The target was a GIY-YIG domain-containing protein from Bacteroidota.

Target sequence: MKYFDYIIYSPGIDSYYKGQTSCLEDRLNRHNRGYEKATQHGAPWELVWSTTKPTRGEALQLEKKLKNLSREKTIEFIKKYS

Starting nanobody, numbered sequentially along its chain: EVQLVESGGGLVQPGGSLRLSCAASGFEFEFFSMSWVRQAPGKGLEWVATIRSATGRTDYVDSVQGRFTISRDNAKKSLYLQMNSLRAEDTAVYYCARILPGPNPRDPIVLKRGQGTLVTVSS

Predicted structure:
């Protein structure tokens, strides 16, 4: 089973959101259908970065780090690790 | 490994057409917005067109509007650019690009691009 970390961007509100999931397609569809309360206000969202980790623990650890990044550090991260 | 491989460039006379292709691999292609950018000899990169992943919306630089069509096939993980009514000023190396979109659709940040395919429009 793959564990995804991802960053999505909303052009409409000019904001980034970071998440973790085992099913990237389902989670992205939920963000864009307004089923995720934290992100419904910014739909539609576009994927701008993702990676996989072999374990849930590693994916959750990375998600925590991503969520702690400022906007500027998020953009630098995406540029560096794309 | 993320790879973008452009093809379909060549020599064509003014008024002619070409279709560029880009094969993508190593990432979840269907969820990323994608662009074509080009570089004319001795010049910087110019954004040409974008197709958005979520909506399928397309945007074009004014100089190609009505002549070029960007499209994608998510099942084949491929991006295309149909170029009609070609002009000498379209001569450039064309790159398939994964982008970081911004609030201005005409100014995306290029995150990854291929090696490009040369289009020469000459009599």
């Amino acid at each position: 089973m793959k564990y995804f970390d991802y960053i999505i961007y909303s052009p409409g509100i000019d904001s980034y959101y970071k998440g973790q999931t085992s099913c990237l397609e389902d989670r992205l569809n939920r963000h864009n259908r307004g089923y995720e309360k934290a992100t419904q206000h910014g739909a539609p969202w576009e994927l701008v970065w993702s990676t996989t980790k072999p374990t849930r623990g590693e994916a959750l650890q990375l998600e925590k780090k991503l969520k702690n990044l400022s906007r500027e550090k998020t953009i630098e991260f995406i540029k560096k690790y794309s | 490994e993320v790879q973008l491989v452009e093809s379909g460039g060549g020599l064509v006379q003014p008024g002619g057409s070409l279709r560029l292709s880009c094969a993508a691999s190593g990432f979840e292609f269907e969820f990323f917005s994608m662009s074509w950018v080009r570089q004319a000899p001795g010049k910087g990169l110019e954004w040409v067109a974008t197709i958005r992943s979520a909506t399928g919306r397309t945007d074009y630089v004014d100089s190609v509007q009505g002549r070029f069509t960007i499209s994608r096939d998510n099942a084949k993980k491929s991006l295309y650019l149909q170029m009609n009514s070609l002009r000498a000023e379209d001569t450039a190396v064309y790159y398939c690009a994964r982008i970081l979109p911004g609030p201005n659709p005409r100014d995306p940040i290029v995150l990854k691009r291929g090696q490009g395919t040369l289009v020469t429009v000459s009599s």

All structures and binding outcomes described here were predicted by computation, and none was measured in an assay.

## Candidate 1

The starting nanobody, as the first parent, received F31R in CDR1 and R98G and L100G in CDR3. Predicted affinity decreased sharply. The parent's Phe31 had rested against target Glu25, Leu28 and Leu47, and its Leu100 against Tyr16, Val48 and Ile78, while Arg98 only grazed the target. Lost hydrophobic packing was a plausible cause, but the candidate could not be placed reliably on the target.

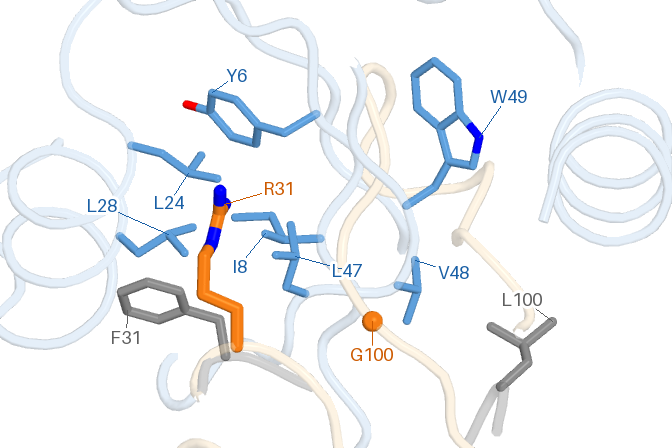
F31R and L100G laid onto the parent's pose near target Leu28, Leu47 and Val48, with old side chains gray, new ones orange and target residues blue. Here and below, any dashes link polar atoms that lie close in one sampled model; the text goes by what most predictions agree on, which may be fewer bonds.

## Candidate 2

L111S, in CDR3, decreased predicted affinity. Leucine had packed against target Ile78, Lys79 and Ser82, whereas serine only brushed Ser82 and was probably too small and polar to cover this patch.

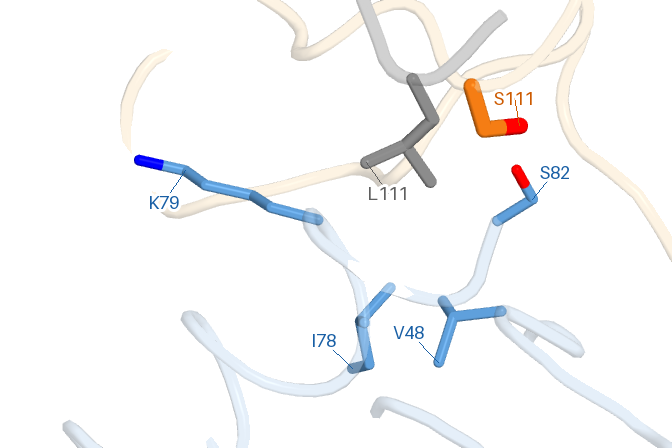
L111S beside target Ile78, Lys79 and Ser82.

## Candidate 3

With F32Y in CDR1 and L100I and I109Q in CDR3, predicted affinity decreased. Binder Tyr32 gained hydrogen bonds to target Ser50, and Gln109 kept the contact with target Lys79. Binder Ile100, however, exchanged target Tyr16 and Ile78 for Tyr9, and binder Glu28 lost its contacts. These losses may have outweighed the new bonds.

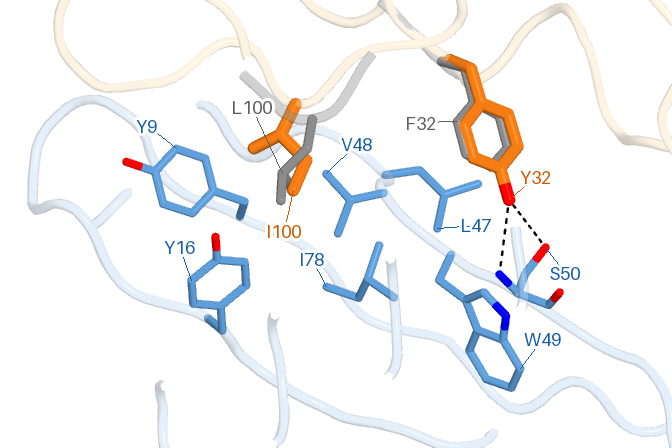
F32Y and L100I among target Tyr9, Tyr16, Ser50 and Ile78.

## Candidate 4

Combining F32Q, L100V and G102W caused a large decrease in predicted affinity. The mutations removed an aromatic ring from CDR1, shortened a packing side chain in CDR3 and added bulk nearby. No dependable model of the complex emerged to show which mattered.

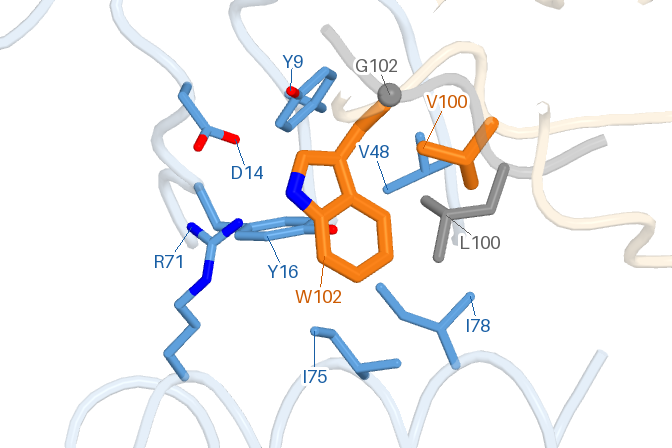
L100V and G102W with target Tyr9, Tyr16, Val48 and Ile78.

## Candidate 5

Predicted affinity decreased steeply with P101V in CDR3. Proline had lain against target Tyr9 and Val48, but valine met the charged Glu46 instead. The proline ring probably both fitted that nonpolar surface and held the loop in shape.

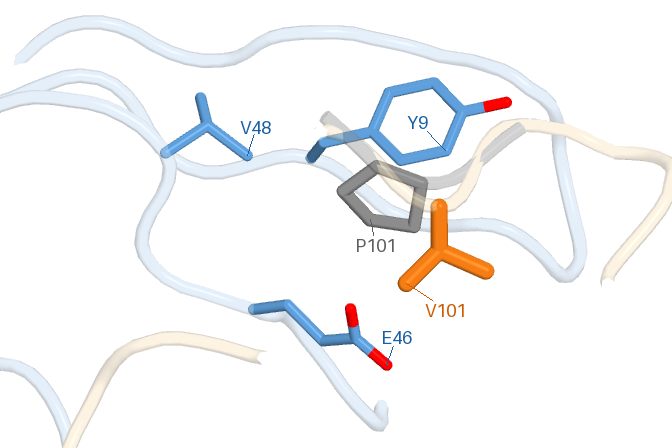
P101V near target Tyr9, Glu46 and Val48.

## Candidate 6

F31K decreased predicted affinity. Lysine still lay along target Glu25, Leu28 and Leu47, but the main-chain hydrogen bond to Leu47 disappeared, as did the contacts of binder Glu28. The cost may have come from unseating CDR1.

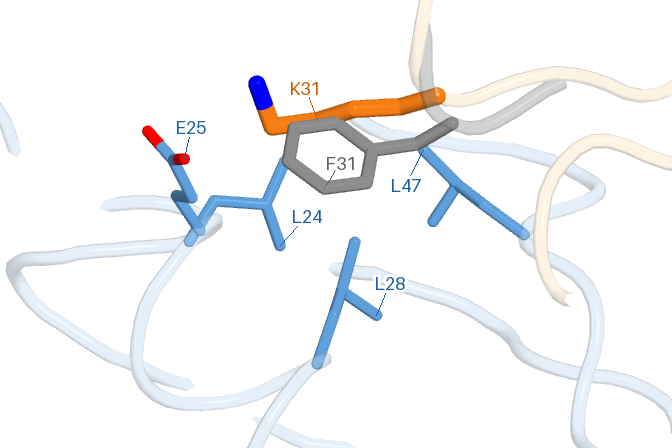
F31K against target Leu24, Glu25, Leu28 and Leu47.

## Candidate 7

T55M, in CDR2, left predicted affinity essentially unchanged and was not kept. Methionine gave up threonine's contact with target Pro44, while binder Phe31 reached target Leu24 and binder Arg98 bonded to target Ser82. The lost contact was apparently minor or compensated.

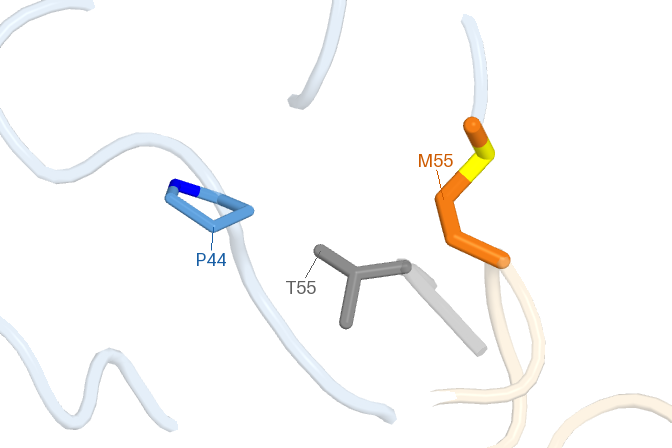
T55M near target Pro44.

## Candidate 8

A large decrease in predicted affinity followed L100T. Threonine retained target Val48 but lost Tyr16 and Ile78, suggesting that this site needed the reach and nonpolar character of leucine.

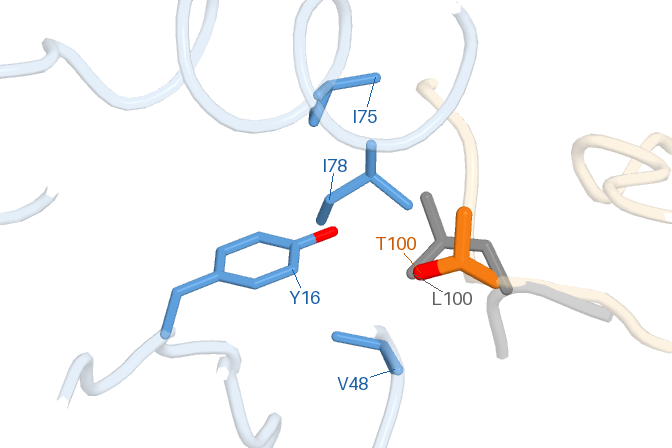
L100T with target Tyr16, Val48, Ile75 and Ile78.

## Candidate 9

F32Y alone increased predicted affinity, and this candidate became the parent. The ring stayed against target Leu47, Val48 and Trp49, while the residue gained hydrogen bonds to the backbone and side chain of Ser50. Adding a hydroxyl without sacrificing packing likely explained the gain, which the accompanying mutations had masked in candidate 3.

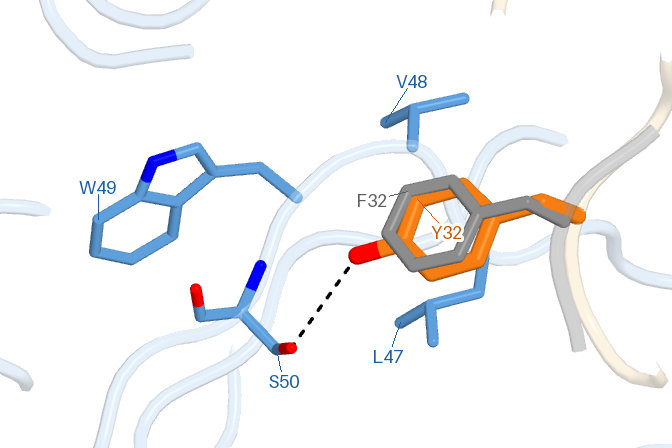
F32Y beside target Leu47, Val48, Trp49 and Ser50.

## Candidate 10

E28L, in CDR1, increased predicted affinity and was carried forward. Glutamate had touched target Leu24 and bonded to Ser50; leucine packed against Leu24, Glu25 and Leu47. Binder Tyr32 lost its contacts with target Trp49 and Ser50, so better nonpolar packing, perhaps with the removal of a negative charge near target Glu25, seemed to more than compensate.

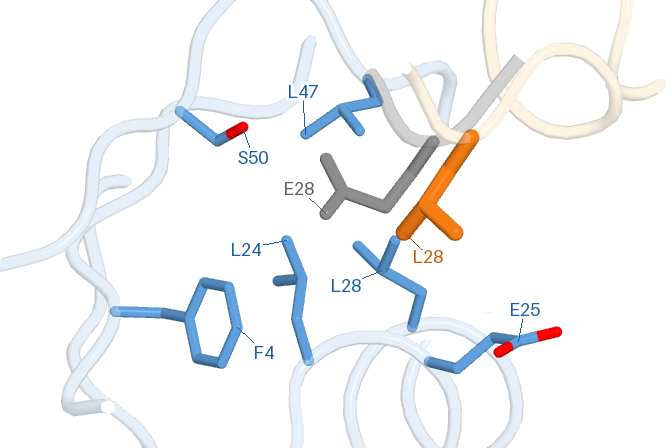
E28L among target Leu24, Glu25, Leu47 and Ser50.

## Candidate 11

When Y32L was combined with S53K and A54M in CDR2, predicted affinity decreased greatly. Binder Leu32 kept target Leu47 and Val48, Lys53 made no lasting contact, and position 54 moved from target Pro44 to Leu28, Trp45 and Glu46. The binder's own Leu28 lost target Leu24 and Glu25, suggesting a disturbed CDR1, although no single mutation could be blamed.

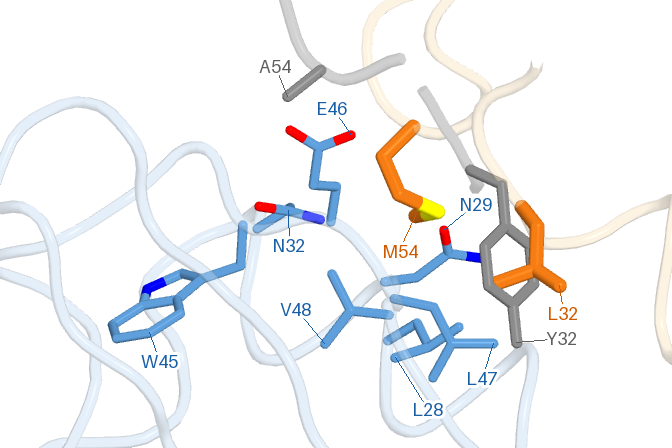
A54M and Y32L near target Leu28, Trp45, Glu46 and Leu47.

## Candidate 12

Y32K, T55W and G102Y together decreased predicted affinity sharply. Binder Lys32 kept target Leu47 but lost Val48, Trp55 leaned on target Pro44, and Tyr102 made only glancing contacts. A charge on the nonpolar strand may have been costly, as may the added bulk in the other loops.

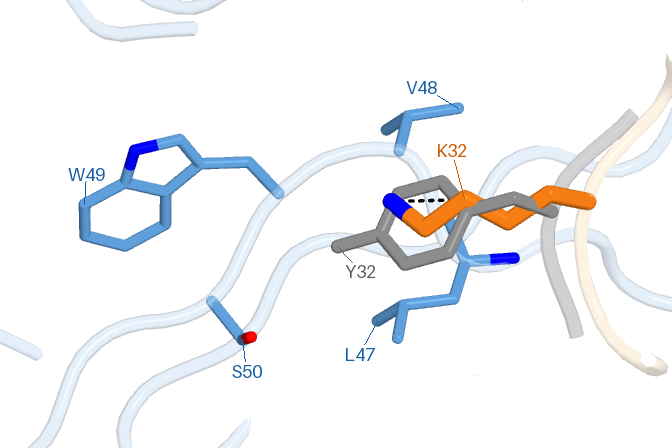
Y32K beside target Leu47 and Val48.

## Candidate 13

T55S, G102A and P108A together increased predicted affinity, giving a new parent. The contacts did not explain the gain. Before and after, binder position 55 skimmed target Pro44, position 102 skimmed target Tyr9, and position 108 had no stable partner.

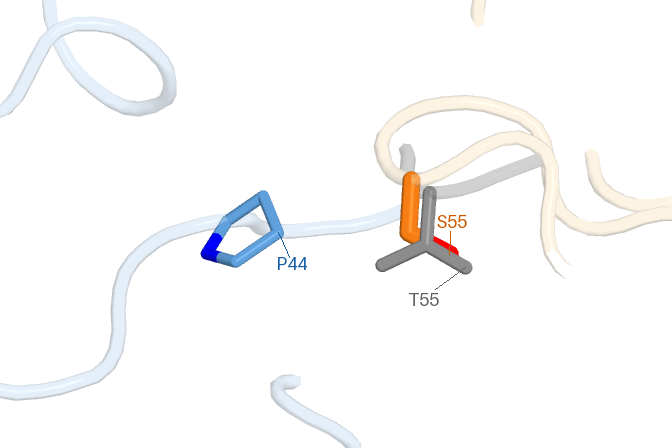
T55S near target Pro44.

## Candidate 14

Predicted affinity decreased with the binder mutation L28P. Leucine had sat firmly against target Leu24 and Leu47, which proline scarcely reached. This supported a role for nonpolar packing here, though proline could also have constrained the loop.

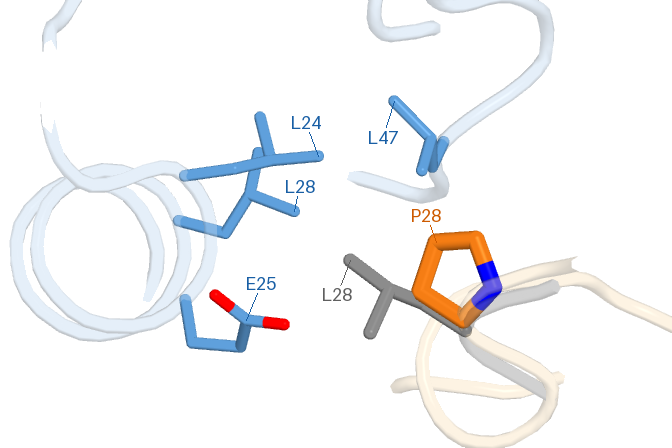
Binder L28P facing target Leu24 and Leu47.

## Candidate 15

The combination of F31L, Y32W and I109Y decreased predicted affinity. Binder Trp32 added contact with target Trp49, and Tyr109 stayed on target Lys79. Binder Leu31, however, lost target Asn29 and Leu47, including the main-chain hydrogen bond. That loss echoed candidate 6, although packing also diminished at binder positions 28, 52 and 54.

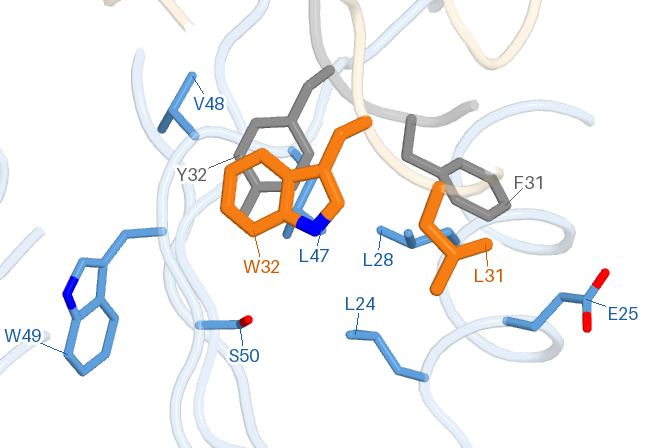
F31L and Y32W with target Leu28, Leu47 and Trp49.

## Candidate 16

S53V produced a large decrease in predicted affinity. Serine had lightly touched target Trp45 and Glu46, whereas valine pressed against Glu46. Added contact alone did not explain the result, but a nonpolar group may have crowded this carboxylate, the partner of binder Ser33 and Arg52.

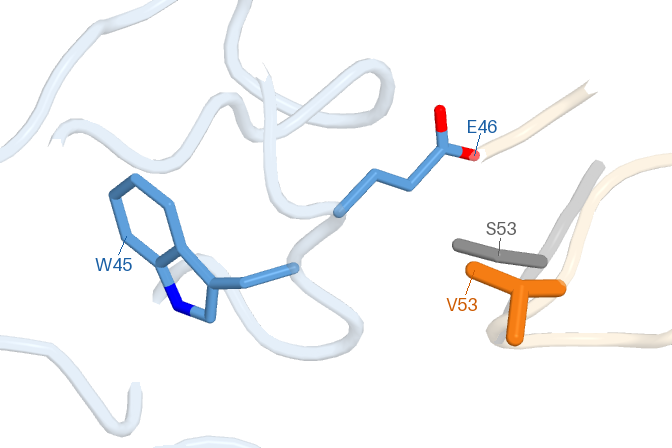
S53V beside target Trp45 and Glu46.

## Candidate 17

After F31G, predicted affinity was about the same, and the parent was retained. Glycine lost all the ring's packing but preserved the main-chain hydrogen bond to target Leu47, while binder Tyr32 regained a bond to target Ser50. Since lysine and leucine had both lost the Leu47 bond, it appeared to matter more than the ring.

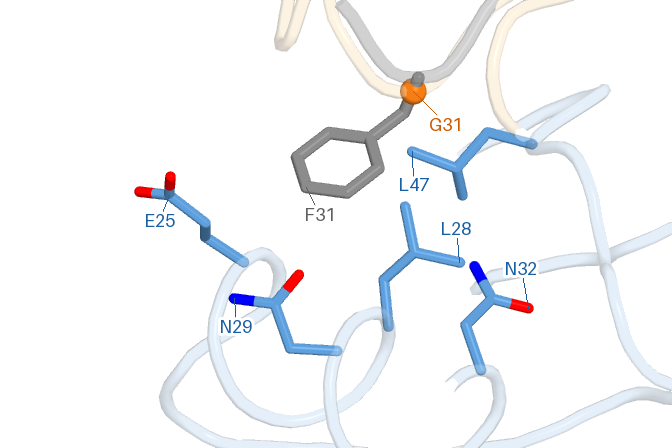
F31G near target Glu25, Leu28, Asn29 and Leu47.

## Candidate 18

With L28I, S33Q and P101Y, predicted affinity decreased greatly. Binder Ile28 left target Leu24 and Leu47, Gln33 lacked serine's hydrogen bond to target Glu46, and Tyr101 exchanged target Val48 for Pro11. The main-chain bond to target Leu47 also vanished, so several losses probably contributed.

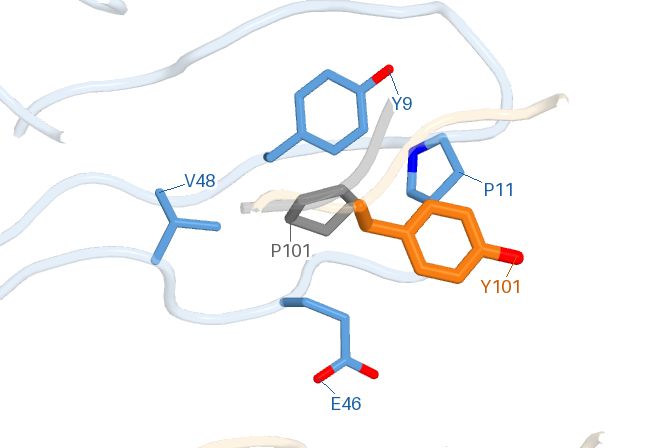
P101Y among target Tyr9, Pro11, Glu46 and Val48.

## The final design

Candidate 13 was the best overall. It carried E28L, F32Y, T55S, G102A and P108A, and its predicted affinity was far above that of the starting nanobody.

Final sequence: EVQLVESGGGLVQPGGSLRLSCAASGFLFEFYSMSWVRQAPGKGLEWVATIRSASGRTDYVDSVQGRFTISRDNAKKSLYLQMNSLRAEDTAVYYCARILPAPNPRDAIVLKRGQGTLVTVSS

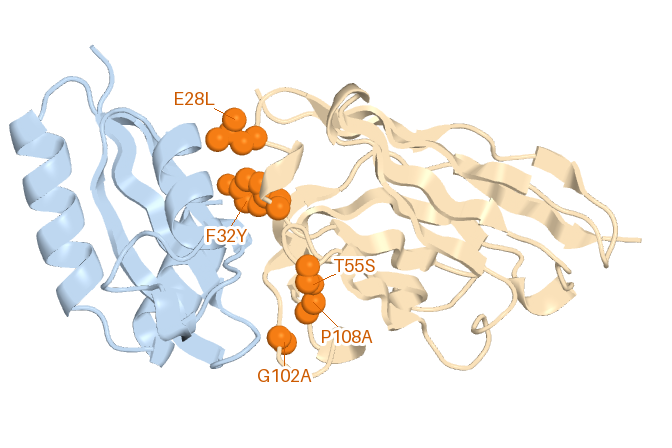
The final complex, with the target pale blue, the binder pale orange and side chains that differ from the start as orange spheres.

In CDR1, the predictions favored leucine at position 28, against target Leu24 and Leu47, and tyrosine at 32, over target Leu47 and Val48. At position 31 they favored residues that preserved the main-chain bond to target Leu47, as phenylalanine and glycine did. Target Glu46 was best served by polar partners: a hydrogen bond from binder Ser33 and a salt bridge from Arg52, with a small serine alongside at 53.

In CDR3, the favored side chains were nonpolar and closely fitted: Leu100 on target Val48, Ile75 and Ile78, Pro101 on target Tyr9 and Val48, and Leu111 on target Ile78, Lys79 and Ser82. Serine at 55 and alanines at 102 and 108 were favored only as a group. The predictions argued against shorter or polar replacements for the leucines, replacing Pro101, placing lysine at 31 or 32, and enlarging Ser53.